Substitutions in a Minibinder for the Bacterial Nucleoid-Associated Protein E2O71_01140

The starting design is a 73-residue minibinder whose two helices lie against a mostly helical surface of the nucleoid-associated protein E2O71_01140. Every structure and binding outcome here is computed, not measured.

Target sequence: MSRPPPDLTQMLQQAQELGGKLKRVQDELRHRTARATVGGGMVEVTVNGRMELVSVRINPQAVDPRDVEMLQDLVVAAVNQAMRRAQEMAQQAMQEAIGVPLGDVMGLLGSSG

Starting design: MTEEERKRLEEMLKALKELKERFRDFADFYYILYKNSGIGQLRAFNKSWYKAFKKIAEALQELIERVEKELEQ

Predicted starting complex, target first:
């Protein structure tokens, strides 16, 4: 009687569980957001956990045709800060879903023999 | 090998190939982010996830090859 070795079946199950967890986290991250405001509320940027811009809000008081460079600087600052917060949120969510360091996961899937 | 054992291995092979493609897609996503990242923590973070998912896909390929070898016998 020939059947798959038990360790191969266990490895497949573990990989399917990990893949499922990661898929759920990635789907959730599209709907979770991080936000940053700069200039005392003059510019607000929202980014989701997939690093997609969701919205930019600019207070009309920040708009001065004679000083467009200041508005550009505020937008850049807000985008960078929102992206950093979104990346930190995504890193935490991925780590919580996996539950182990990435090195341990790779070792588990690749340690046969 | 019985017909039942062969069918089980074929089903396992299909599952492994689908799972490998999923992790390859994850790796591709983080590779694009890494390639378009500036410097600092965001770039390092994206590179780490890319490498991890790439290695998982490679490990799944090794399992695929083991199952394919079993089916040839």
């Amino acid at each position: 009687m020939s059947r798959p070795p038990p360790d191969l079946t266990q490895m497949l199950q573990q990989a399917q569980e990990l893949g499922g967890k990661l898929k759920r986290v990635q789907d959730e991250l599209r709907h979770r957001t991080a936000r940053a405001t700069v200039g005392g509320g003059m510019v607000e940027v929202t980014v989701n956990g997939r690093m997609e811009l969701v919205s930019v809000r600019i207070n009309p008081q920040a708009v001065d045709p004679r000083d467009v460079e200041m508005l550009q600087d505020l937008v850049v600052a807000a985008v960078n800060q929102a992206m950093r917060r979104a990346q930190e949120m995504a890193q935490q969510a991925m780590q919580e879903a996996i539950g182990v360091p990435l090195g341990d996961v790779m070792g588990l899937l690749g340690s046969s023999g | 090998m019985t017909e039942e054992e062969r069918k089980r291995l074929e089903e396992m092979l299909k599952a492994l190939k689908e799972l490998k493609e999923r992790f390859r897609d994850f790796a591709d996503f983080y590779y694009i982010l890494y390639k378009n990242s500036g410097i600092g923590q965001l770039r390092a973070f994206n590179k780490s996830w890319y490498k991890a998912f790439k290695k998982i896909a490679e490990a799944l390929q090794e399992l695929i090859e083991r199952v394919e070898k079993e089916l040839e016998q």

The binder's first helix follows the target from Leu8 to Gln26 and reaches its loop at Arg50 and Met51. The second runs along target Gln87 to Leu109 and ends near Leu8 and Met11. Each design is compared with the parent sequence, the best so far, and all substitutions are in the binder.

1. Q: What does glutamate do in place of Leu19, which rests on target Ala15 and Gln16? A: Predicted affinity is higher, and Glu19 joins the parent sequence. It keeps only the Gln16 contact. A polar side chain may suit that glutamine better than leucine does.

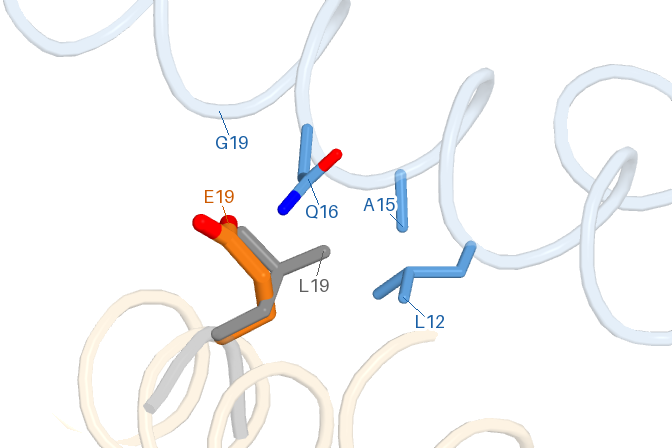
Glutamate in place of Leu19 near target Ala15 and Gln16, with the old side chain gray, the new one orange and target residues blue. In every panel, a dashed line is a polar contact in that particular model; the description keeps to bonds found in a majority of the models.

2. Q: How about threonine in place of Leu60, which grazes target Ala15? A: This design is a poorer predicted binder. Thr60 brushes target Leu109 instead. Being smaller, polar and less suited to helices, it may weaken the packing beneath the interface.

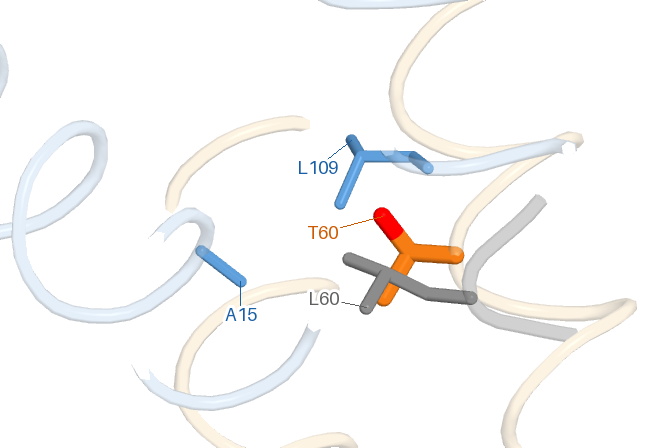
Threonine in place of Leu60, with target Ala15 and Leu109.

3. Q: What follows from asparagine in place of Trp49, which covers target Met94, Ile98 and Leu102? A: Predicted affinity is about the same, and the parent sequence stays. Asn49 retains only Leu102, which binder Phe53 now also touches, perhaps compensating for the lost ring.

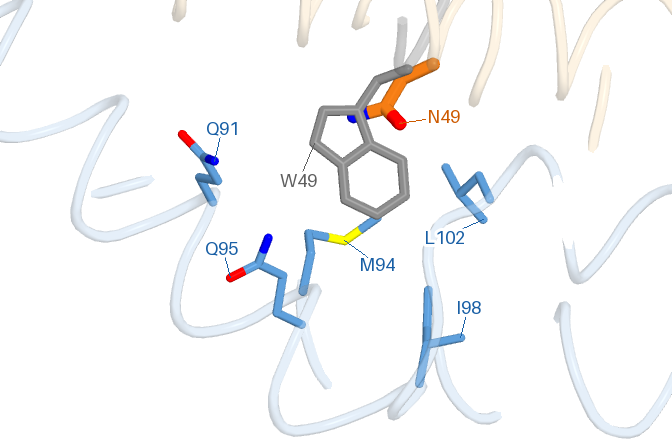
Asparagine in place of Trp49, with target Met94, Ile98 and Leu102.

4. Q: Phe23 sits against target Leu18, Gly19 and Leu22, and Leu42 against target Arg84 and Gln87. What happens with leucine in place of Phe23 and aspartate in place of Leu42? A: The design underperforms badly in silico and cannot be placed reliably on the target. Either the lost ring or the added charge could be responsible.

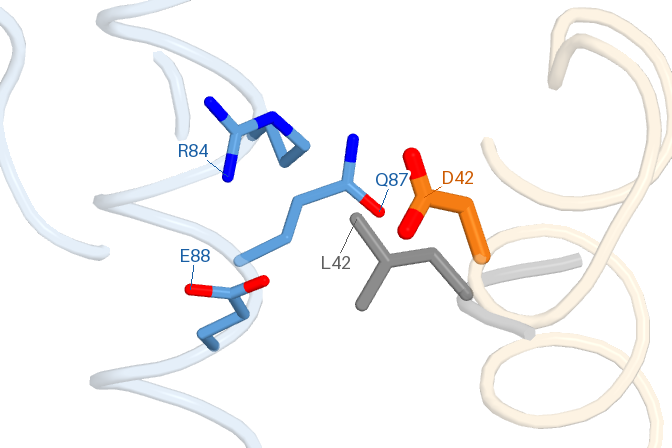
Aspartate in place of Leu42, laid onto the earlier pose, with target Arg84, Gln87 and Glu88.

5. Q: And tyrosine in place of Phe26, which leans on target Leu22? A: Predicted affinity is lower. Tyr26 leaves Leu22 and only skims target Gly19, Lys23 and Gln26. The hydroxyl may fit poorly in a nonpolar spot, displacing the ring.

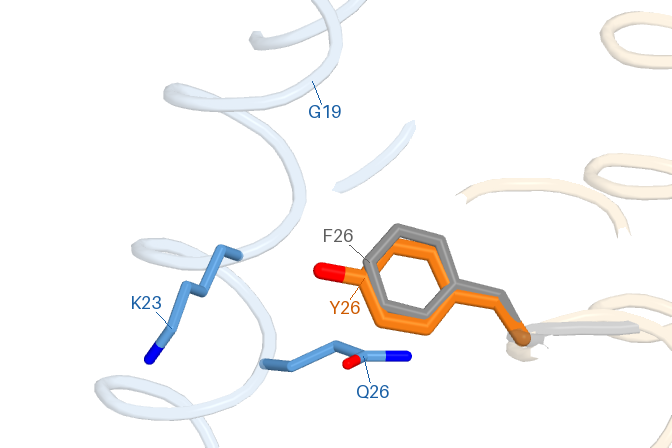
Tyrosine in place of Phe26, with the old binder laid onto the new pose and target Gly19, Lys23 and Gln26 drawn.

6. Q: What comes of alanine in place of Arg66, which lightly touches target Pro6 and Leu8? A: The design performs about equally in silico and is not kept. Ala66 makes no lasting contact with the target, suggesting that the arginine contributes little.

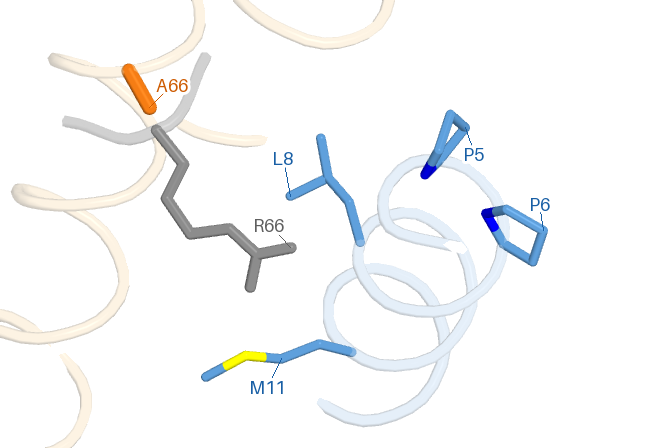
Alanine in place of Arg66, with target Pro6 and Leu8.

7. Q: How does valine fare in place of Ala15, which meets target Leu12? A: It gives a poorer predicted binder. Val15 adds target Gln16, but binder Met12 loses target Thr9, and binder Asn46 loses its hydrogen bond to target Gln87. The branched side chain may nudge the helices out of alignment.

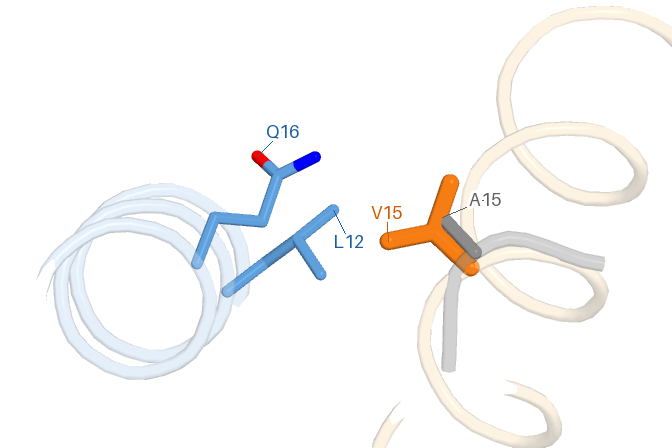
Valine in place of Ala15, with target Leu12 and Gln16.

8. Q: Leu16 contacts target Leu12, while Leu63 contacts target Leu8 and Met11. What about serine in place of Leu16 and phenylalanine in place of Leu63? A: Predicted affinity is lower. Phe63 adds Leu12, which Ser16 hardly reaches. The binder shifts, and its Arg22 loses a hydrogen bond to the backbone of target Gly19. Lost nonpolar cover at position 16 is a plausible cause, but neither substitution is isolated.

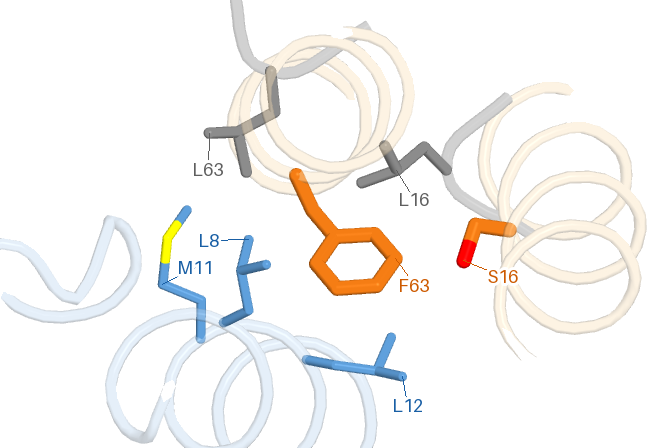
Serine in place of Leu16 and phenylalanine in place of Leu63, with target Leu8, Met11 and Leu12.

9. Q: What does tyrosine do in place of Leu33, which lies against target Met51? A: The design underperforms in silico. Tyr33 finds no stable partner, and the binder moves, bringing its Phe45 to Met51 and again breaking the Arg22 hydrogen bond. The ring may be too bulky for leucine's space.

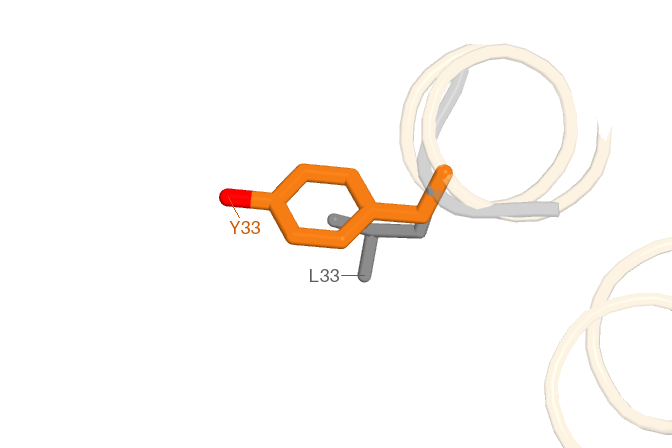
Tyrosine in place of Leu33, with the old binder laid onto the new pose and no target residue near enough to draw.

10. Q: Arg22 hydrogen-bonds to the backbone of target Gly19, and Trp49 covers target Met94, Ile98 and Leu102. What results from serine in place of Arg22 and isoleucine in place of Trp49? A: Predicted affinity is far lower, and no dependable binding arrangement emerges. Since position 49 tolerates asparagine, suspicion falls on losing Arg22, though isoleucine could cause trouble of its own.

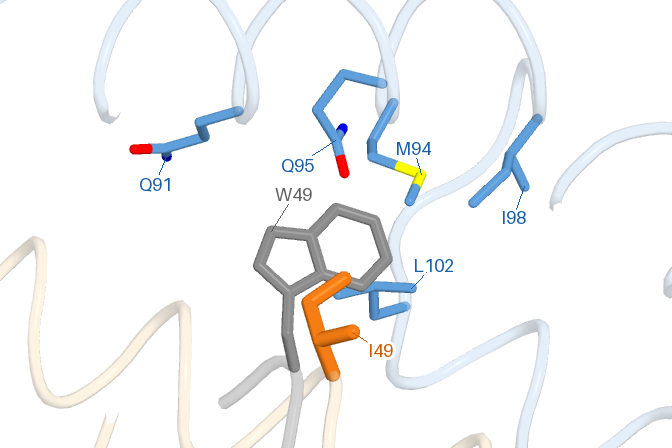
Isoleucine in place of Trp49, with target Met94, Ile98 and Leu102.

11. Q: Glu19 touches target Gln16, and Leu63 touches target Leu8 and Met11. How about phenylalanine in place of Glu19 and tyrosine in place of Leu63? A: The pair makes a poorer predicted binder. Tyr63 keeps leucine's partners. Phe19 adds target Leu12 and Ala15, while binder Met12 and Leu16 both lose Leu12. The new ring may crowd them out, although Tyr63 could share the blame.

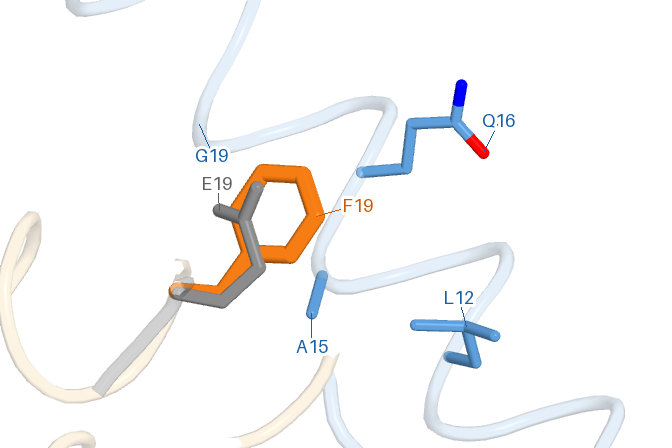
Phenylalanine in place of Glu19, with target Leu12, Ala15 and Gln16.

12. Q: What happens with glutamine in place of Phe23, which lies over target Leu18, Gly19 and Leu22? A: The design underperforms by a wide margin in silico, and its position on the target is uncertain. Glycine leaves a hollow between the leucines, which a flat ring probably fills better than a flexible, polar side chain.

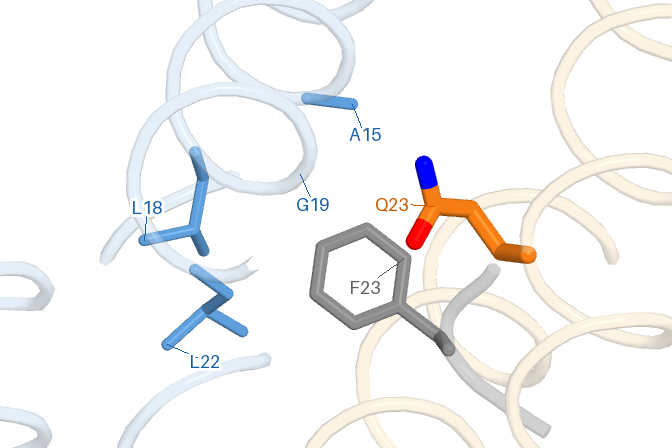
Glutamine in place of Phe23, with target Leu18, Gly19 and Leu22.

13. Q: What if glutamine in place of Phe23, at that same patch, comes with valine in place of Ala59, which touches target Met106? A: Predicted affinity is lower than for the parent sequence. The drop is smaller than with glutamine alone, but the placement remains unreliable, so contacts cannot explain the difference.

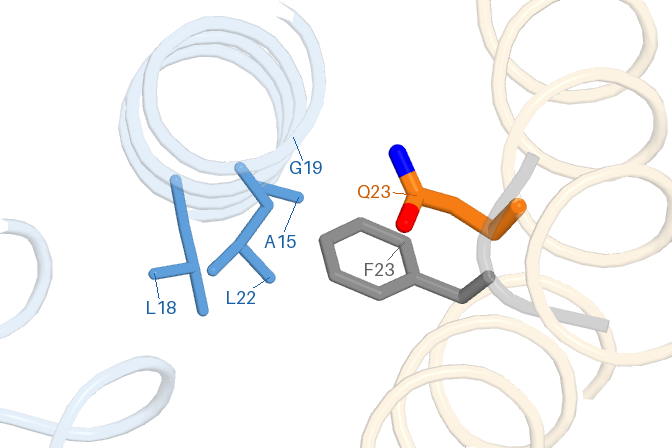
Glutamine in place of Phe23, with target Ala15, Leu18, Gly19 and Leu22.

14. Q: What does tryptophan do in place of Leu63, beside target Leu8 and Met11? A: This design is a better predicted binder and becomes the parent sequence. Trp63 keeps both partners and adds target Pro5 and Asp7, while binder Leu16 gains Leu8. The broad ring probably helps by reaching toward the target's N-terminus, which Phe63 and Tyr63 do not do in their paired designs.

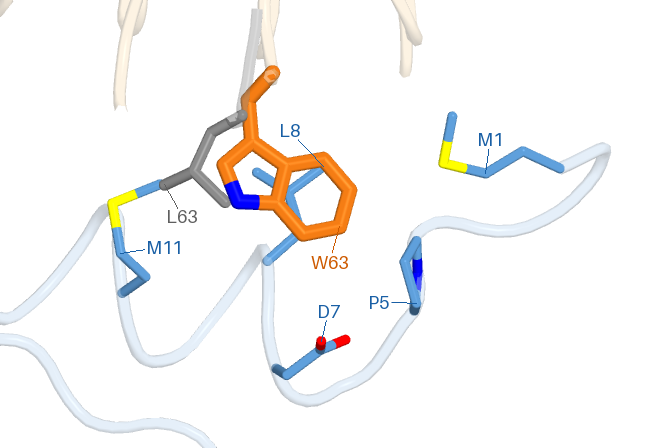
Tryptophan in place of Leu63, with target Pro5, Asp7, Leu8 and Met11.

15. Q: And leucine in place of Phe23, which now contacts target Ala15, Leu18 and Gly19? A: Predicted affinity is far lower, with no trustworthy placement. This substitution could therefore account for design 4 by itself. Leucine is nonpolar too, so the ring's size and flatness appear to matter.

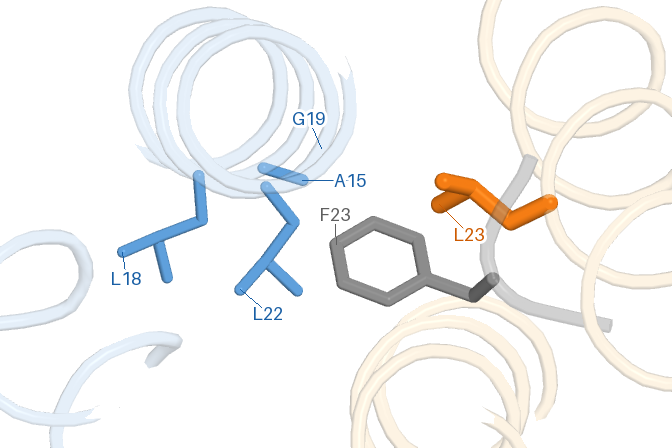
Leucine in place of Phe23, with target Ala15, Leu18 and Gly19.

16. Q: Ser37, in the binder's loop, grazes target Gln87, and Trp49 covers target Met94, Ile98 and Leu102. What follows from histidine in place of Ser37 and tyrosine in place of Trp49? A: The design outperforms the parent sequence in silico, and both substitutions are kept. His37 still only grazes Gln87. Tyr49 holds Met94 and Leu102, while binder Phe53 gains Ile98 and Leu102. The smaller ring may let Phe53 settle in, but neither substitution can be credited alone.

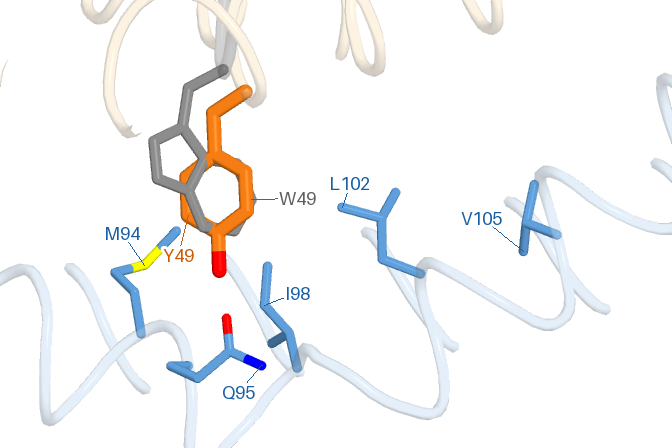
Tyrosine in place of Trp49, with target Met94, Ile98 and Leu102.

17. Q: What about glutamine in place of Glu5, which has no regular contact with the target? A: Predicted affinity is essentially unchanged, so the parent sequence stands. Gln5 brushes target Ser2 and Arg3, probably too peripheral a contact to matter.

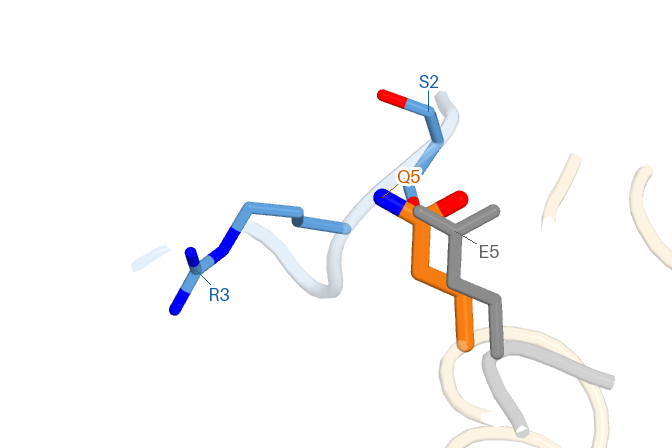
Glutamine in place of Glu5, with target Ser2 and Arg3.

Design 16 is the best overall, carrying Glu19, His37, Tyr49 and Trp63. It is a far better predicted binder than the starting design, and its interface is modelled with confidence.

Final design: MTEEERKRLEEMLKALKEEKERFRDFADFYYILYKNHGIGQLRAFNKSYYKAFKKIAEALQEWIERVEKELEQ

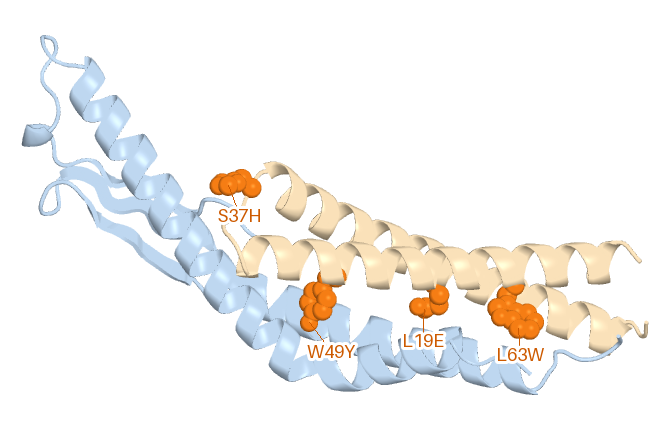
The final complex, with the target pale blue, the binder pale orange and side chains that differ from the start as orange spheres.

What does this target want from a binder? The predictions favor phenylalanine at binder position 23, over target Leu18 and Gly19, and at 26, against target Leu22. They favor tryptophan at 63 near target Pro5 and Leu8, glutamate over leucine at 19 beside target Gln16, a small alanine at 15, and leucine at 33 and 60. Arg22 and Leu16 seem worth keeping, though each is changed only in a pair.

Binder Tyr49, Phe53 and Ile56 cover the target's nonpolar stretch from Met94 to Met106, with some latitude at 49, and Asn46 hydrogen-bonds to target Gln87. Positions 5 and 66 appear to matter little. The predictions argue against extra bulk at 15 or 33, a hydroxyl on the ring at 26, threonine at 60 and, most strongly, giving up the ring at 23.